# Minibinder substitutions against a class I SAM-dependent methyltransferase

Target, a class I SAM-dependent methyltransferase: MQKKAICAEIGVYKGEYSQKILQITQPLKLHLIDPWQYQEDKMYQKACYGQLSGGQLLLEQKYENVVNQFAKEINLGQVVIHREYSNEIYSQFEDNYFDWIYIDGNHLYEFVKQDLELYYDKVKKGGFITGDDYGKGGWWQGGVTKAVNEFIAQGGVKLVKISGDQFILKKQG

Starting minibinder: GDDDYPNEEAYREAKIERRRGPGALAVLTFLTAVAELTRALLNNGSVSDAEAQEIVAEVYARFQ

Every structure and outcome here is a computed view of the interface, not a laboratory measurement.

## Helix 2 and the N-terminal loop

The first variant makes Leu31Phe in binder helix 2, where leucine rests against target Trp100 and Phe128. The substitution is worth a look because it impairs predicted binding, so the starting design remains the template, the best design so far. Phenylalanine keeps both partners and reaches target Thr130, but binder Val34 loses target Phe128. The larger ring may crowd this shared surface.

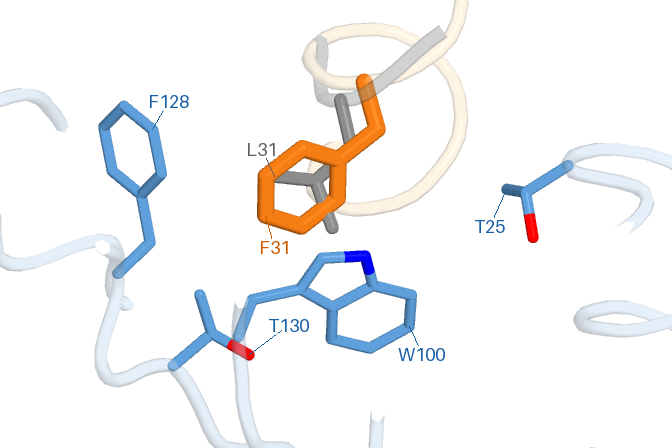
Leu31Phe, with the old side chain in gray, the new one in orange, and target Thr25, Trp100, Phe128 and Thr130 in blue. Throughout, dashed lines are the polar contacts of just the one model drawn; the description keeps to bonds found in a majority of the models.

Asp2Glu lengthens a residue in the binder's N-terminal loop that has no stable partner. Placed in the template, it leaves predicted binding where it was and is not kept. Glutamate finds no lasting contact either, which probably explains the tolerance.

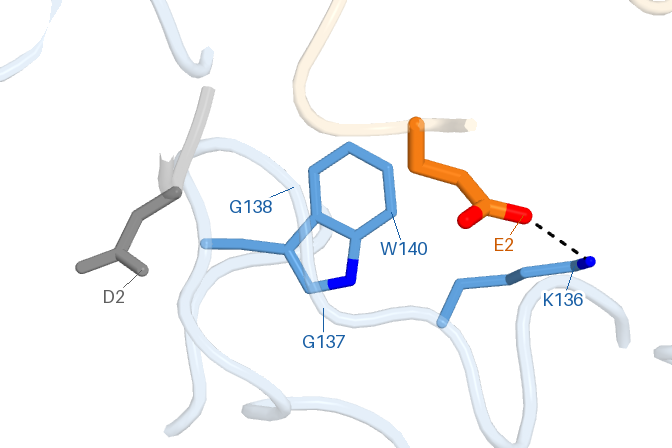
Asp2Glu near target Lys136, Gly137, Gly138 and Trp140, with the old binder laid onto the new pose.

## Along helix 1

Ile16Thr replaces a helix 1 side chain lying against target Tyr13 and Glu16. Here modelled binding holds, and the template is unchanged. Threonine hydrogen-bonds to target Lys14 and the binder's N-terminal loop gains contacts, while binder Arg12 loses its bonds to target Asp104. The gains and losses may cancel.

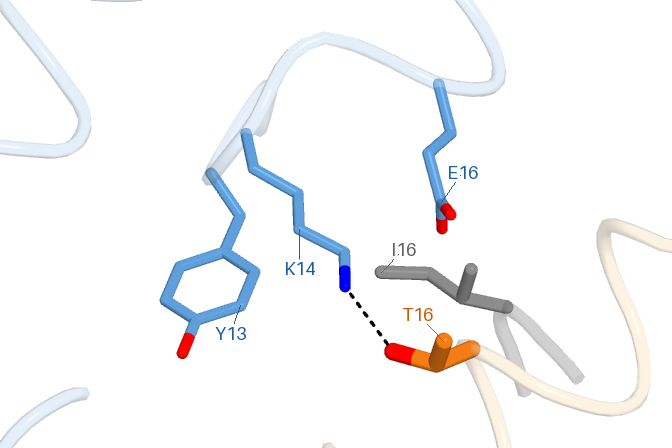
Ile16Thr beside target Tyr13, Lys14 and Glu16.

Tyr11Glu removes a ring that sits against target His107, Asp133 and Trp140 and hydrogen-bonds to Asp133. The short version: likely worse binding, so tyrosine stays. The variant cannot be placed reliably on the target, leaving its contacts unknown. Plausibly, glutamate both gives up aromatic packing and brings a negative charge toward target Asp133.

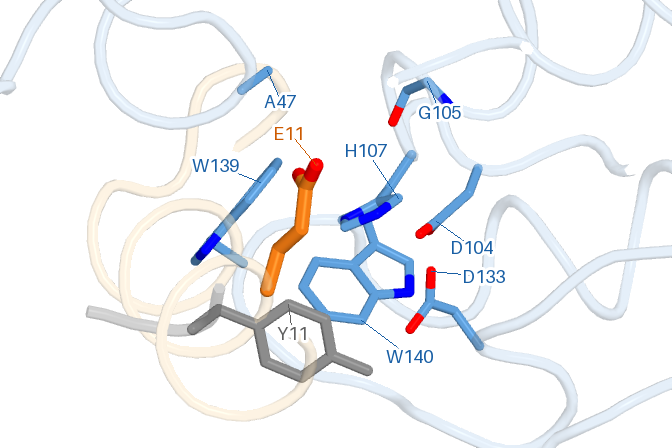
Tyr11Glu laid onto the template's pose, near target His107, Asp133, Trp139 and Trp140.

Glu13Trp replaces a glutamate that hydrogen-bonds to target Tyr13 and forms a salt bridge with target Lys14. It merits attention because it weakens predicted binding, and it is dropped. Tryptophan only grazes target Lys14 and Glu16, and binder Arg19 loses its bridge to that glutamate. Bulk seems a poor exchange for a charge that complements the target's lysine.

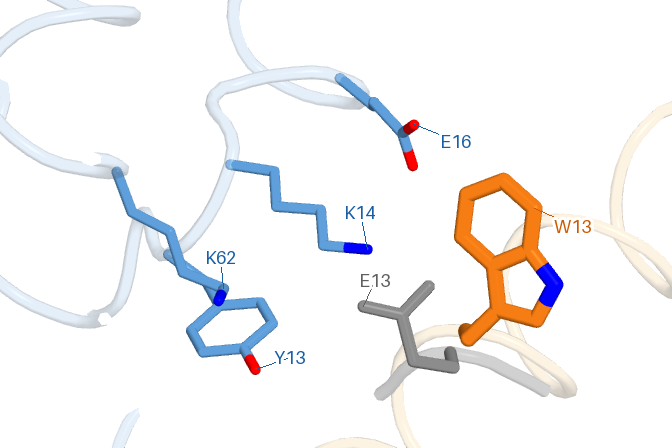
Glu13Trp with target Tyr13, Lys14, Glu16 and Lys62.

Glu8Gln neutralizes a residue at the start of helix 1 that touches target Cys48, Tyr49 and Trp139. In the template, it leaves computed binding about level and is not adopted. Glutamine contacts target Ala47 and Cys48 and hydrogen-bonds to the backbone of target Lys46 and Gly105, while binder Arg12 loses its own bond to that glycine. A neutral polar residue can apparently find alternative partners here.

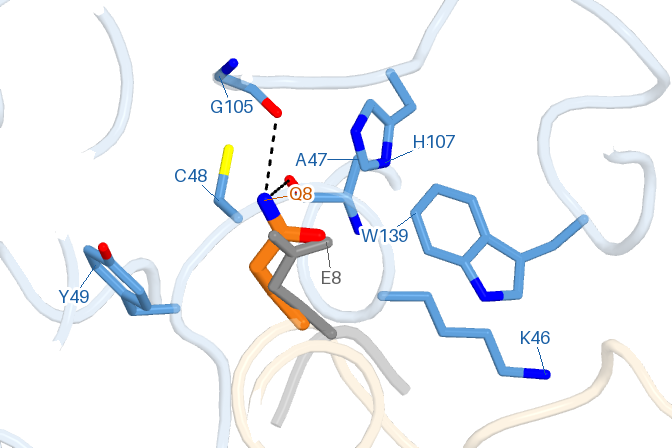
Glu8Gln among target Lys46, Ala47, Cys48, Tyr49, Gly105 and Trp139.

Glu9Ala trims the next residue, which leans on target Leu52. As for the consequences, predicted binding holds, and the template keeps glutamate. Alanine still meets target Leu52 and adds target Tyr13, suggesting that this contact needs neither a long side chain nor a charge.

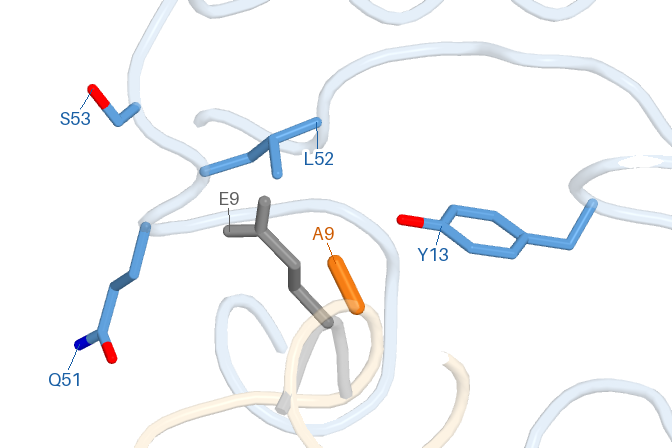
Glu9Ala with target Tyr13, Gln51, Leu52 and Ser53.

## Helix 2 and the binder's N-terminal end

Thr38Ser removes a methyl group from a helix 2 residue with no persistent target contact. In short, better binding is predicted, and this variant becomes the template. Serine makes no stable contact either. Far away, binder Glu8 gains hydrogen bonds to the backbone of target Tyr49 and Gly50, while binder Arg12 loses its bonds to target Asp104 and Gly105. The local contacts do not explain the gain.

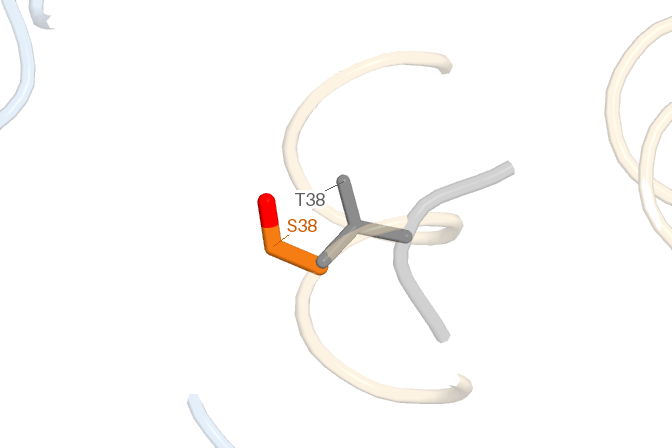
Thr38Ser, with no target residue near enough to be drawn.

Val34Ile enlarges a helix 2 side chain resting on target Phe128. It is of interest because it impairs modelled binding, so valine stays. Isoleucine touches the same ring and gains nothing. A tight fit is possible, but the contacts alone give no reason.

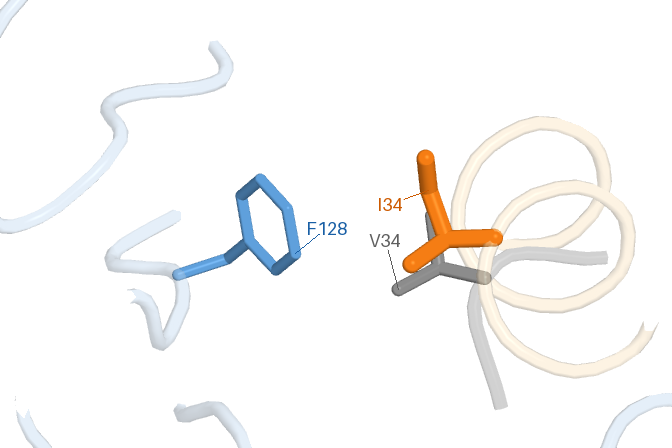
Val34Ile against target Phe128.

Asp2Asn takes the charge off the loop aspartate, which has no settled partner. Placed in the template, it shifts predicted binding unfavorably and is dropped. Asparagine brushes target Gly137 and Gly138, while binder Glu8 loses its hydrogen bonds to target Gly50 and Gln51. Since glutamate is tolerated in the earlier template, a negative charge here may help indirectly.

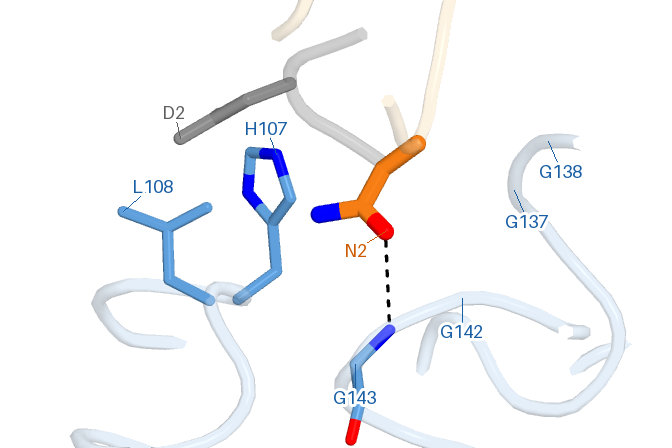
Asp2Asn near target His107, Gly137 and Gly138, with the old binder laid onto the new pose.

Glu8Arg reverses the charge of a residue that now hydrogen-bonds to the backbone of target Tyr49, Gly50 and Gln51 and touches target Leu52. Here computed binding worsens sharply, and glutamate is retained. Arginine finds no lasting partner, and binder Glu9, Tyr11 and Arg12 also lose contacts. Given the earlier tolerance of glutamine, this target loop seems to suit a moderately sized hydrogen-bond acceptor better than a long, positive donor.

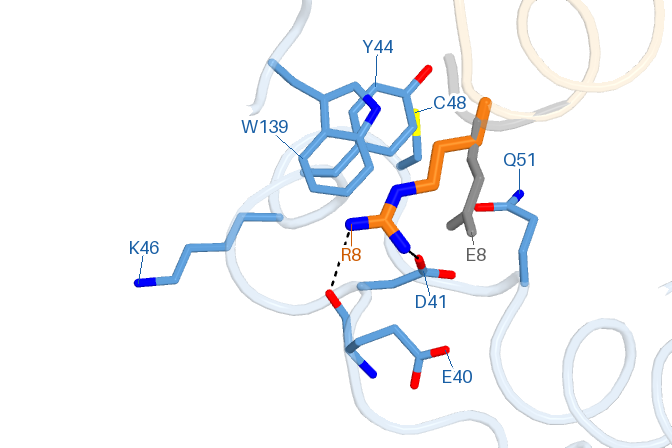
Glu8Arg with target Glu40, Asp41, Lys46, Cys48, Gln51 and Trp139.

## The C-terminal end of helix 1

Ile16Asp puts an acid where isoleucine, in the current template, lies against target Lys14 and Glu16. The short version: better expected binding, and the substitution joins Thr38Ser in the template. Aspartate forms a salt bridge with target Lys14, and binder Arg18 gains a hydrogen bond to the backbone of target Gly164. The bridge appears to outweigh repulsion from nearby target Glu16, offering more than threonine's neutral hydrogen bond.

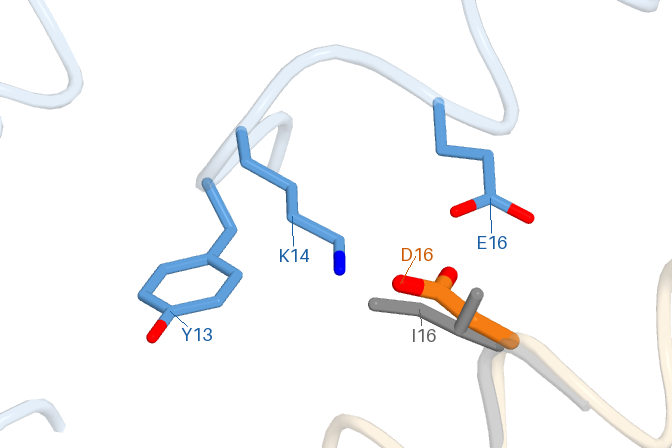
Ile16Asp beside target Tyr13, Lys14 and Glu16.

Arg18Lys keeps the charge of a residue that bridges target Asp132, Asp133 and Asp165 and bonds to the backbone of target Gly164. It deserves a look because it greatly impairs predicted binding, so arginine stays. Lysine holds none of these partners, and binder Glu8 loses its bonds to target Tyr49 and Gly50. Charge alone seems insufficient: arginine's broad guanidinium group can span acceptors that lysine's amine probably cannot.

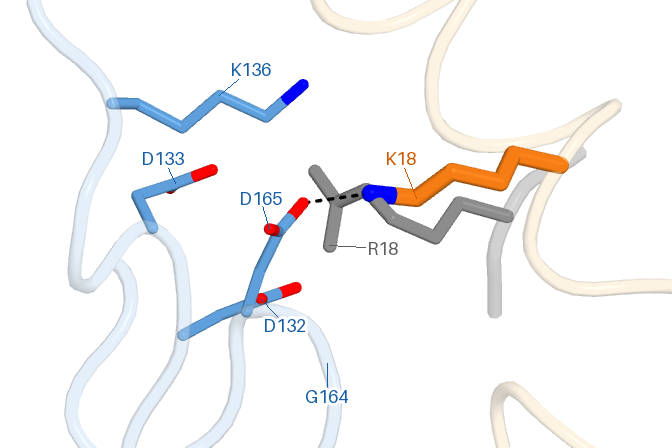
Arg18Lys with target Asp132, Asp133, Lys136, Gly164 and Asp165.

Arg20Gln replaces an arginine that pairs with target Glu16 and lies along target Lys20, close to the like charge of target Lys14. In the template, it shifts modelled binding strongly for the worse and is discarded. Glutamine hydrogen-bonds to target Lys20, but the ion pair is gone, as are the bridges from binder Glu13 to target Lys14 and binder Arg19 to target Asp132. Pairing with target Glu16 may steady this whole stretch.

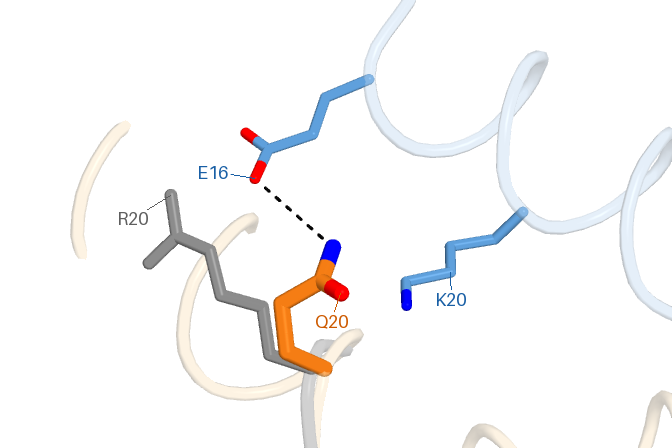
Arg20Gln beside target Glu16 and Lys20.

## Helix 2 beside the target's N-terminus

Leu42Ala shortens a side chain late in helix 2 that contacts target Lys3. The predicted consequence is that binding holds, and the template stays as it is. Alanine only skims target Met1, while binder Phe30 picks up target Val160. The leucine's contact appears to contribute little.

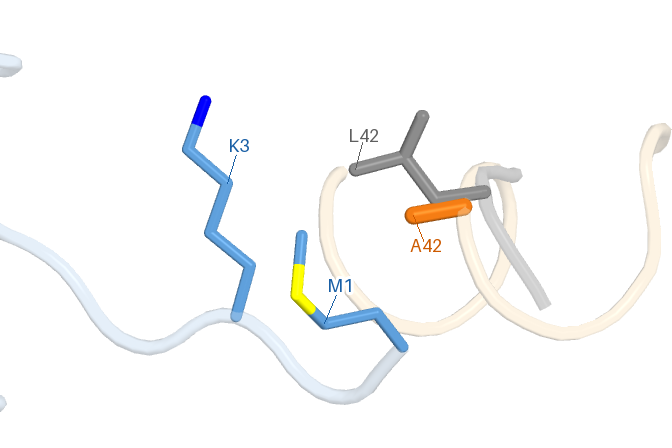
Leu42Ala near target Met1 and Lys3.

Ala35Ile adds bulk where alanine lightly touches target Lys3 and Ala5. In brief, worse binding is expected, and alanine stays. Isoleucine presses against target Ala5 and Asp99 and other helix 2 residues gain packing, but binder Thr32 loses its hydrogen bond to the backbone of target Ile24. The branched side chain may nudge the helix into a less favorable seat.

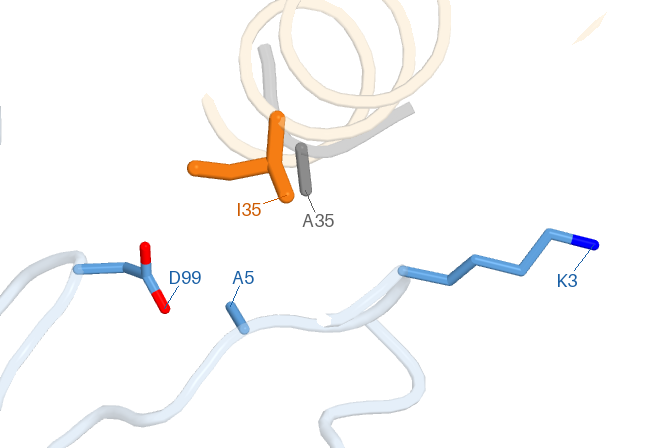
Ala35Ile with target Lys3, Ala5 and Asp99.

## Helix 1 beside target Lys14 and Glu16

Asp16Lys reverses the charge of the binder residue paired with target Lys14 and adjacent to target Glu16. It is worth noting because it severely impairs predicted binding, so aspartate stays. Lysine makes no stable contact, even with the target's glutamate, and binder Glu8 loses target Ala47 and Tyr49. Repulsion from target Lys14 would fit the series: acid does best, uncharged isoleucine and threonine are intermediate, and lysine does worst.

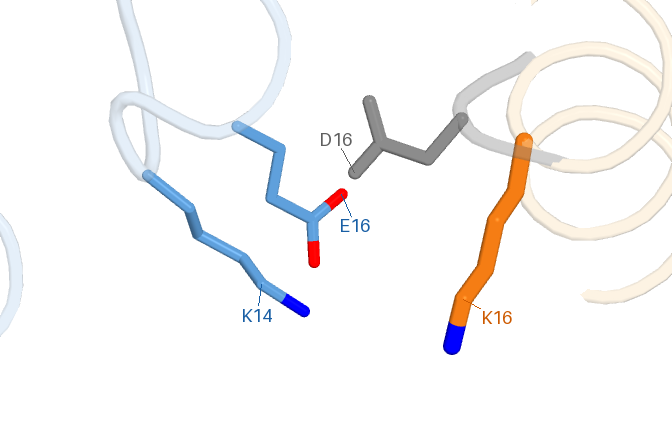
Asp16Lys beside target Lys14 and Glu16.

Arg20Asp puts an acid in place of the arginine that bridges target Glu16 and touches target Lys20. Placed in the template, it shifts computed binding very unfavorably and is not kept. Aspartate forms a salt bridge with target Lys20, but the binder's pose moves and its Glu8 loses bonds to target Tyr49 and Gly50. As with glutamine, bonding to the target's lysine apparently cannot replace pairing with its glutamate.

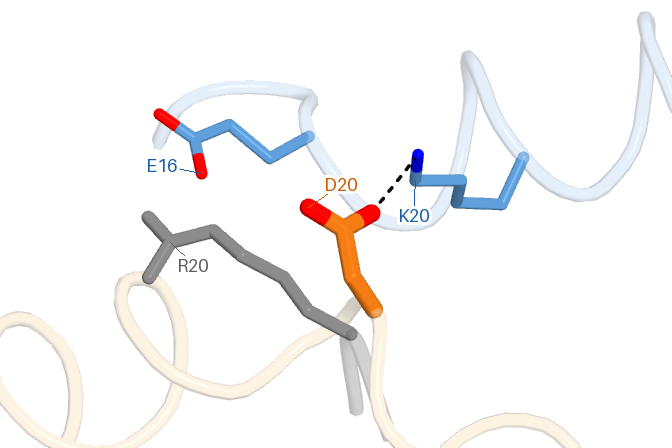
Arg20Asp beside target Glu16 and Lys20.

## The whole interface

The best design carries Ile16Asp and Thr38Ser. It is predicted to bind far better than the starting design, with a confidently modelled interface.

Final sequence: GDDDYPNEEAYREAKDERRRGPGALAVLTFLTAVAELSRALLNNGSVSDAEAQEIVAEVYARFQ

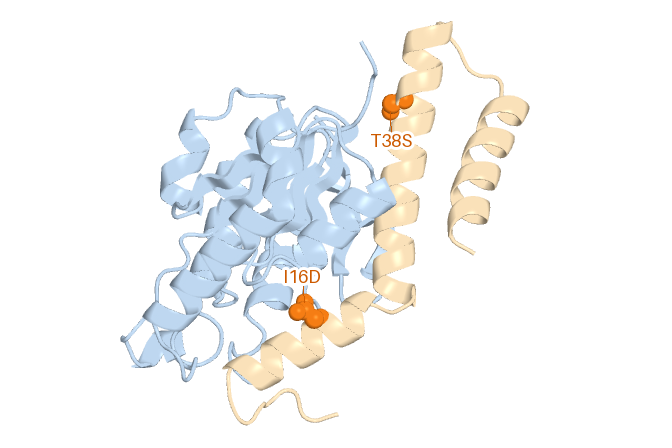
The final complex, with the target in pale blue, the binder in pale orange, and the Ile16Asp and Thr38Ser side chains as orange spheres.

On binder helix 1, the predictions favor charges matched to their local partners. Position 18 wants arginine for target Asp132, Asp133 and Asp165, and position 20 wants arginine for target Glu16. Acids at binder positions 13 and 16 suit target Lys14. Tyrosine at position 11 fits beside target Asp133 and Trp140, and a hydrogen-bond acceptor such as glutamate at position 8 suits the loop around target Tyr49. Binder Lys15 and Arg19 also bridge target acids, including Asp104, although no variant tests them.

On binder helix 2, the predictions favor hydrophobic residues without added bulk: Leu31 and Val34 against target Phe128, and a small alanine at position 35. Binder Val27, Leu28 and Phe30 extend this nonpolar face but are untested. Serine is preferred to threonine at position 38 for reasons the contacts leave open, and binder positions 9 and 42 tolerate alanine.

The predictions argue against positive charge at binder positions 8 and 16, replacing Arg18 even with lysine, and giving up the salt bridge at position 20. They also disfavor glutamate at position 11, tryptophan at 13, asparagine in place of the acid at 2, and larger side chains at 31, 34 and 35, even where these add contacts.